Engineering a minibinder against an FCD domain-containing protein

A phenylalanine, flanked by a histidine and aliphatic side chains, stands out on a helical surface of the target, an FCD domain-containing protein from Solirubrobacter. The starting design, an 82-residue minibinder, laid its second and third helices against this surface. All structures and binding effects described here were computed, and only experiments could confirm them.

Target sequence, possibly one domain of the protein: MSAFELHNQLLELHAERHLAEETGVARIGSYMADLERDIARSHAAFVGAAVTEIATFHAQLSGPNFG

Starting binder sequence: MSEEEEEEARREAEEVLAVMDRALELFEKAPLPSEPSEEAKNAIRGLKEELKKNPEKAPQLRKAVKLLRLVIKTLEEELAAQ

Predicted complex (target, then binder):
Amino acid sequence: MSAFELHNQLLELHAERHLAEETGVARIGSYMADLERDIARSHAAFVGAAVTEIATFHAQLSGPNFG
Amino acid sequence: MSEEEEEEARREAEEVLAVMDRALELFEKAPLPSEPSEEAKNAIRGLKEELKKNPEKAPQLRKAVKLLRLVIKTLEEELAAQ
Repeated sequence: MSAFELHNQLLELHAERHLAEETGVARIGSYMADLERDIARSHAAFVGAAVTEIATFHAQLSGPNFG
Repeated sequence: MSEEEEEEARREAEEVLAVMDRALELFEKAPLPSEPSEEAKNAIRGLKEELKKNPEKAPQLRKAVKLLRLVIKTLEEELAAQ
């Protein structure tokens, strides 16, 4: 998945967390543990994808063999 | 390159460097696993070094800046939720 797609996934998970807190679903501990784990995984995936894409830009910028 | 084009590229380079500095600051503050965080900071520092040496390359980084703005927004929102 691209960094853009992962960013959108993360936004959806954050919206789910906010809704869970507003509705009281957040009191269900197993639900919140799973949601927080999914947020952490999605956040790490987004950061990893972003790092990879940024490093690609760096290589493109610094090399004479990139047109 | 005309003087106008060169000056515009340098002005754009100053804006891009500010975006990179903000992203670096947020990677330092955000509660991220250390390995991805260090990799991100190193890549951004590499881009900064290249841009400082070659400010006329700033237009070539527009896609990278768009990505960095998404990263900034994501990390700012993560910190605000803490």

1. Lys73Glu, compared with the starting design, was predicted to enhance affinity for the target. The lysine, in binder helix 3, had no steady partner, and the glutamate only grazed target His7. Elsewhere, binder Glu78 gained a hydrogen bond to target His43 and binder Gln60 drew away from target Leu61, so the benefit of reversing the charge may have been indirect. This variant became the running best.

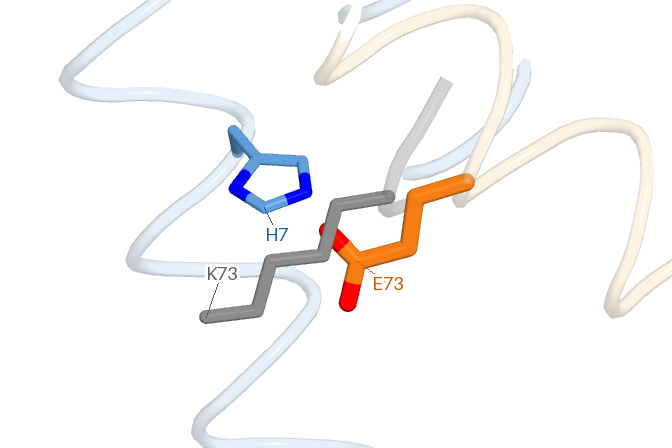
Lys73Glu beside target His7, with the old side chain in gray, the new one in orange and the target in blue. Only one of the repeated predictions is pictured each time, with dashes for its possible hydrogen bonds; a bond that most other predictions lack is treated as absent in the text.

2. The Val71Trp change hurt predicted binding and was dropped. Valine in helix 3 rested on target Phe46, while tryptophan also reached Ala50 and Val51. Hydrogen bonds appeared elsewhere to target His7 and His14, but the one to His43 was lost, as was some helix 2 packing on target Ala55 and Phe57. The large indole probably shifted the way the helices sat.

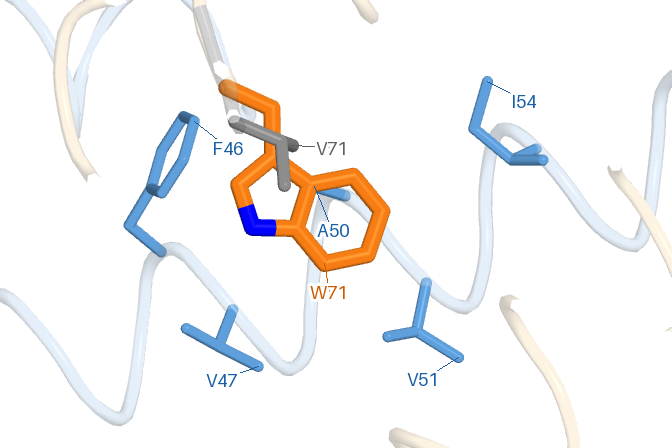
Val71Trp with target Phe46, Ala50 and Val51.

3. Relative to the running best, Ala64Asp weakened the modelled association and was not kept. Alanine in helix 3 lay against target Phe57, whereas aspartate made no lasting contact, and binder Lys63 lost the ring too. A carboxylate is costly to strip of water, which likely made it a poor neighbor for an aromatic face.

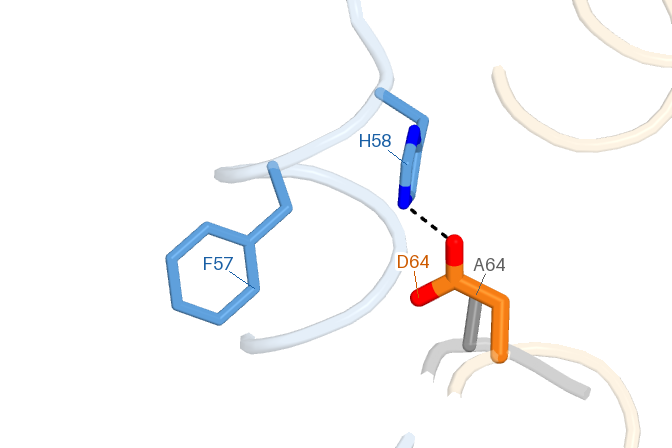
Ala64Asp near target Phe57 and His58.

4. When Leu67Lys + Thr74Ile was made in helix 3, predicted binding fell sharply, and both substitutions were discarded. Leucine had covered target Ala50 and Ile54, and threonine had met target His43 and Phe46. The variant could not be placed reliably on the target, so its contacts were unknown. A charge on a nonpolar patch was a plausible cause, but neither substitution was tested alone.

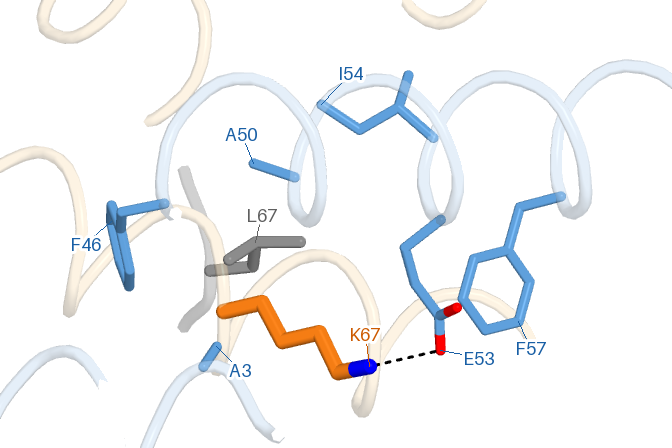
Leu67Lys with target Ala50, Glu53, Ile54 and Phe57.

5. Ala43Lys, compared with the running best, was predicted to reduce affinity and was set aside. Alanine in helix 2 touched target Ile54 and Ala55. Lysine kept Ala55 but traded Ile54 for target Val51, which binder Ala40 no longer reached. New contacts elsewhere did not compensate, perhaps because a positive charge suited this nonpolar stretch poorly.

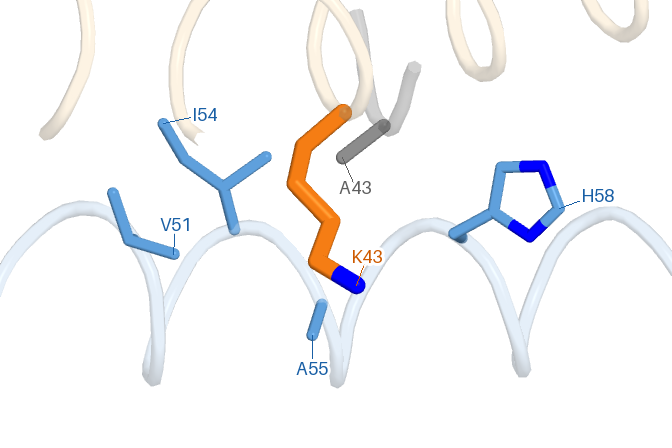
Ala43Lys with target Val51, Ile54 and Ala55.

6. The Lys63Tyr change hurt computed binding, so lysine stayed. Both residues at this helix 3 position contacted target Phe57, and tyrosine added target Phe4. However, binder Leu32, Leu47 and Lys57 lost their packing on target Val47, Phe57 and Leu61, respectively. Making room for the rigid ring may have cost more than it returned.

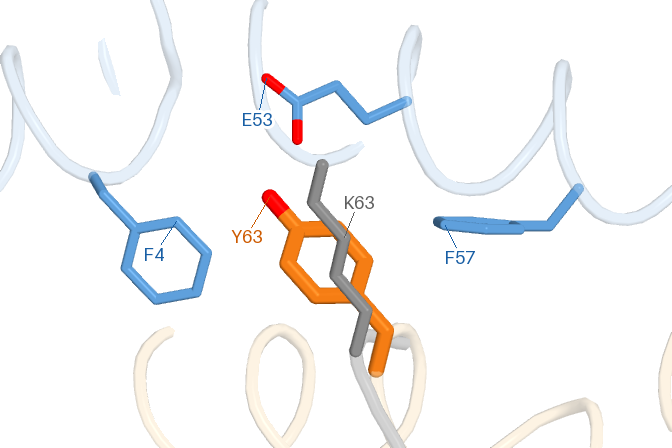
Lys63Tyr among target Phe4, Glu53 and Phe57.

7. Relative to the running best, Ala43Gln + Lys57Ala did not appreciably alter the predicted association and was not adopted. Glutamine retained target Ile54 and Ala55 and hydrogen-bonded to target His58, while shortening binder Lys57 in helix 3 removed most of its contact with target Leu61. A gain may have offset a loss, or both effects may have been small.

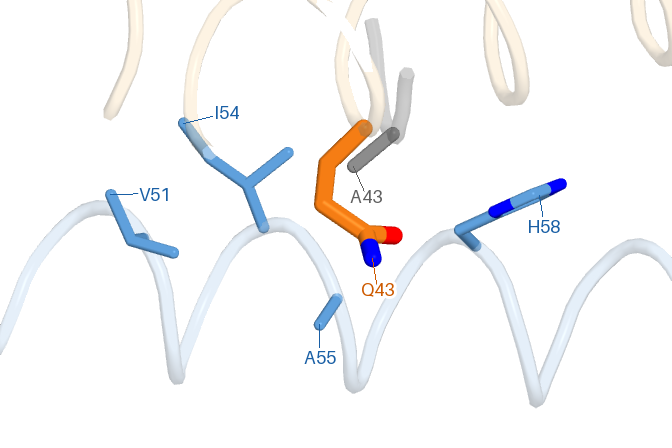
Ala43Gln with target Ile54, Ala55 and His58.

8. With Thr74Tyr in the binder, predicted binding went down, and threonine was retained. Tyrosine met the same target residues, His43 and Phe46, while binder Leu32 lost target Val47. The extra bulk found no new partner and may have disturbed the nearby packing.

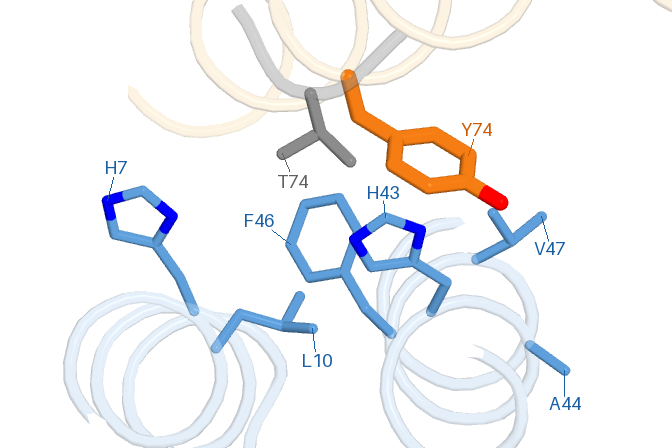
Thr74Tyr near target His43, Phe46 and Val47.

9. Ala43Ser, compared with the running best, was predicted to enhance affinity greatly. Serine sat against target Ile54 and Ala55 just as alanine had. It added a hydroxyl with little bulk, but no new hydrogen bond to the target appeared, and the contacts did not explain the gain. This variant, which also carried Glu73, became the running best.

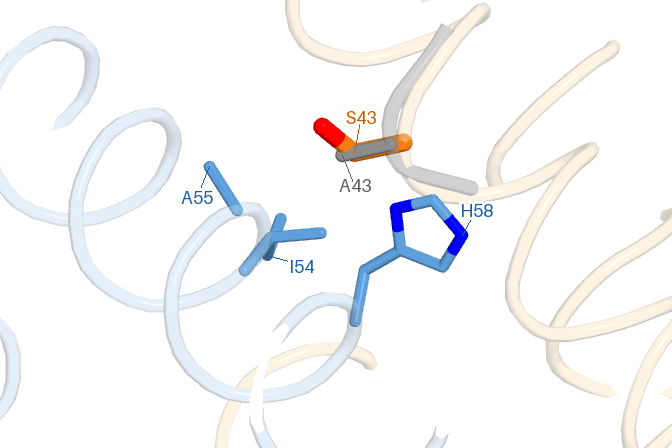
Ala43Ser with target Ile54, Ala55 and His58.

10. The Ala40Phe + Gln60Val change hurt predicted binding badly and was rejected. In helix 2, phenylalanine extended the alanine's contact with target Val51 to Ile54, but binder Leu47 lost target Phe57. Binder position 60, in helix 3, only brushed target Leu61 before and after. Crowding by the ring was one possible cause and valine's low helix propensity another, and the pair did not distinguish them.

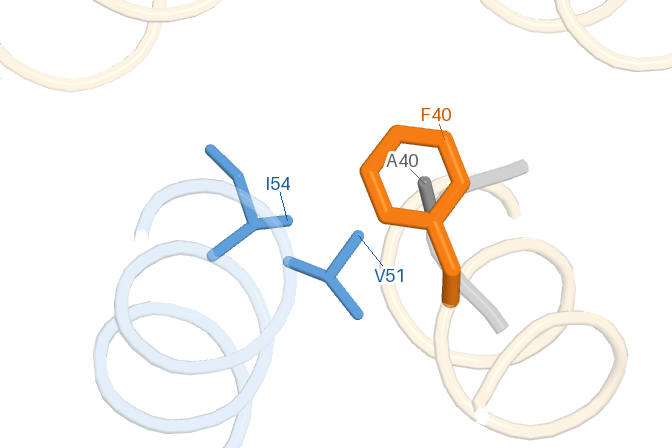
Ala40Phe beside target Val51 and Ile54.

11. Relative to the running best, Val71Phe greatly weakened the modelled association and was abandoned. Valine had fitted against target Phe46, but phenylalanine yielded no dependable arrangement of the complex. Together with the tryptophan result, this suggested too little room for an aromatic ring at binder position 71.

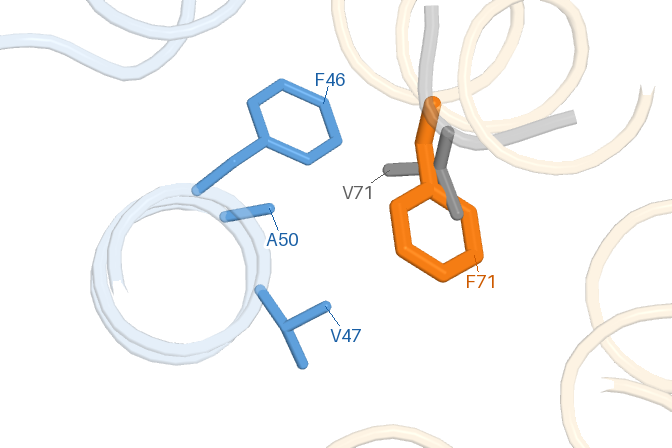
Val71Phe with target Phe46, Val47 and Ala50.

12. When Thr74Tyr was made again, now alongside binder Ser43, predicted binding went down. Threonine here touched only target Phe46, whereas tyrosine also met Val47 and hydrogen-bonded to His43. Binder Ala40 and Leu67, however, lost target Val51 and Ala50, respectively. Local gains seemed to come at the expense of the wider fit, and the running best stood.

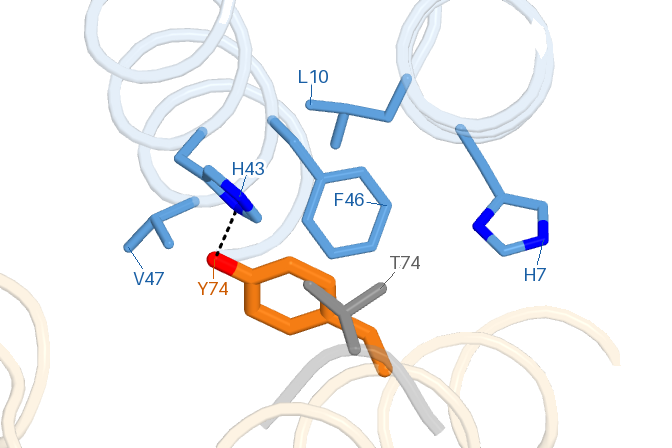
Thr74Tyr with target His7, His43, Phe46 and Val47.

13. Leu47Met + Glu78Asp, compared with the running best, was predicted to enhance affinity. Methionine in helix 2 kept the leucine's contacts with target Phe57, His58 and Leu61. Aspartate in helix 3 kept the hydrogen bond to target His43 and also packed against it, while binder Glu50 lost target Ser62. Either the flexible methionine or the shorter acid could have improved the fit, and both passed into the new running best.

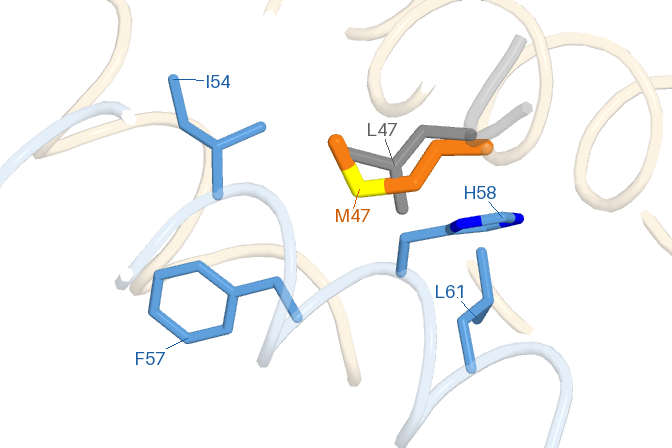
Leu47Met among target Phe57, His58 and Leu61.

14. The Gly46Arg change severely hurt computed binding and was not kept. Glycine in helix 2 scarcely reached target His58, while arginine lay against it and formed a hydrogen bond. Yet binder Lys57 lost its hydrogen bond to the backbone of target Leu61, and binder Leu32 and Glu39 parted from target Val47 and Val51. The long side chain may have pushed the binder out of position.

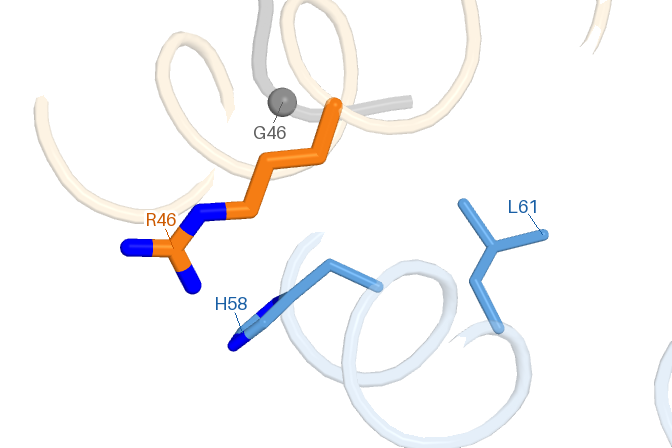
Gly46Arg beside target His58 and Leu61.

15. Relative to the running best, Leu32Tyr greatly weakened the predicted association, so leucine remained. In the loop before helix 2, tyrosine preserved the contact with target Val47 and added packing and a hydrogen bond with target His43. These contacts offered no explanation for the decline.

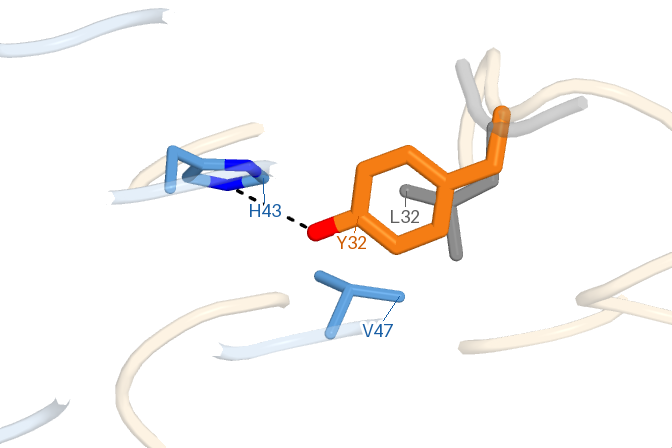
Leu32Tyr with target His43 and Val47.

16. With Ser43Gln, predicted binding stayed about level, and serine was retained. Glutamine exchanged the serine's contact with target Ile54 for Ala55 and a hydrogen bond to His58. Binder Ile44 picked up target Ile54, but binder Leu32, Ala40 and Lys66 lost contacts, so gains and losses may have balanced.

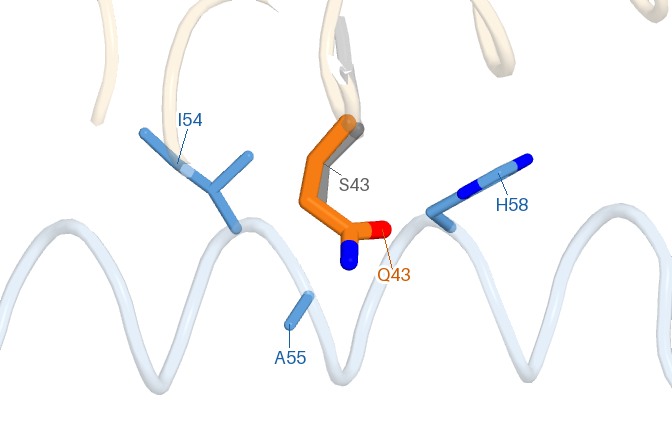
Ser43Gln near target Ile54, Ala55 and His58.

17. Leu32Ile + Lys63Glu, compared with the running best, was predicted to preserve affinity and was not carried forward. Isoleucine still met target Val47, and glutamate still met target Phe57. Binder Leu67 gained target Ile54 as binder Lys66 lost target Phe4. The tolerated charge reversal suggested that binder position 63 packed mainly through its methylene groups.

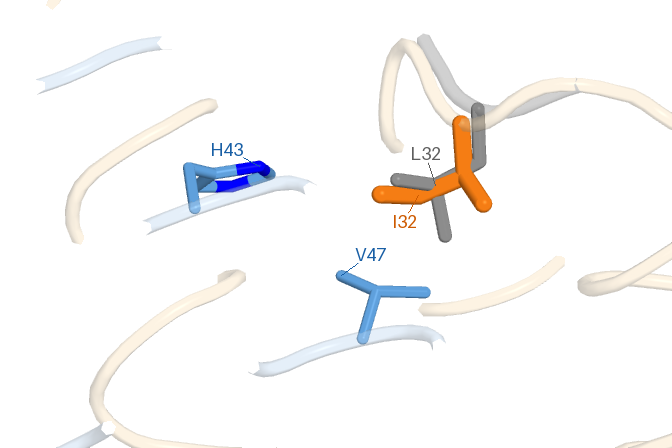
Leu32Ile with target His43 and Val47.

The best design overall was variant 13, which carried Ala43Ser + Leu47Met + Lys73Glu + Glu78Asp. It was predicted to bind far better than the starting design, and its interface was modelled with confidence.

Final binder sequence: MSEEEEEEARREAEEVLAVMDRALELFEKAPLPSEPSEEAKNSIRGMKEELKKNPEKAPQLRKAVKLLRLVIETLEEDLAAQ

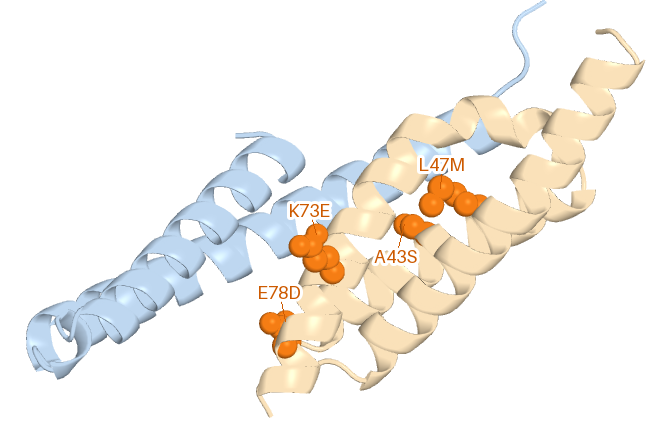
The final complex, with the target in pale blue, the binder in pale orange and the side chains that differ from the start as orange spheres.

The predictions favored a binder that covered the target's nonpolar stripe, from Phe46 through Phe57 to Leu61, with mostly aliphatic side chains. In binder helix 3, Ala64 and Leu67 met target Phe57, Leu68 met target Ile54, and the compact Val71 and Thr74 met target Phe46. Binder Ala40 and Met47 in helix 2, with leucine or isoleucine at loop position 32, extended this surface. Serine at binder position 43 gave the largest predicted gain, although glutamine later matched it, which pointed to an uncharged polar residue there. Near the end of helix 3, the models favored acids, with binder Glu73 near target His7 and binder Asp78, tested only together with Met47, bonded to target His43.

The predictions disfavored aromatic rings at binder positions 32, 63, 71 and 74, as well as lysine at 43, arginine at 46 and aspartate at 64. Phenylalanine at 40 and lysine at 67 were also suspect, though each was tried only in a pair. Larger side chains often added contacts while lowering predicted affinity, so the models favored preserving the fit of both helices over reaching for another partner.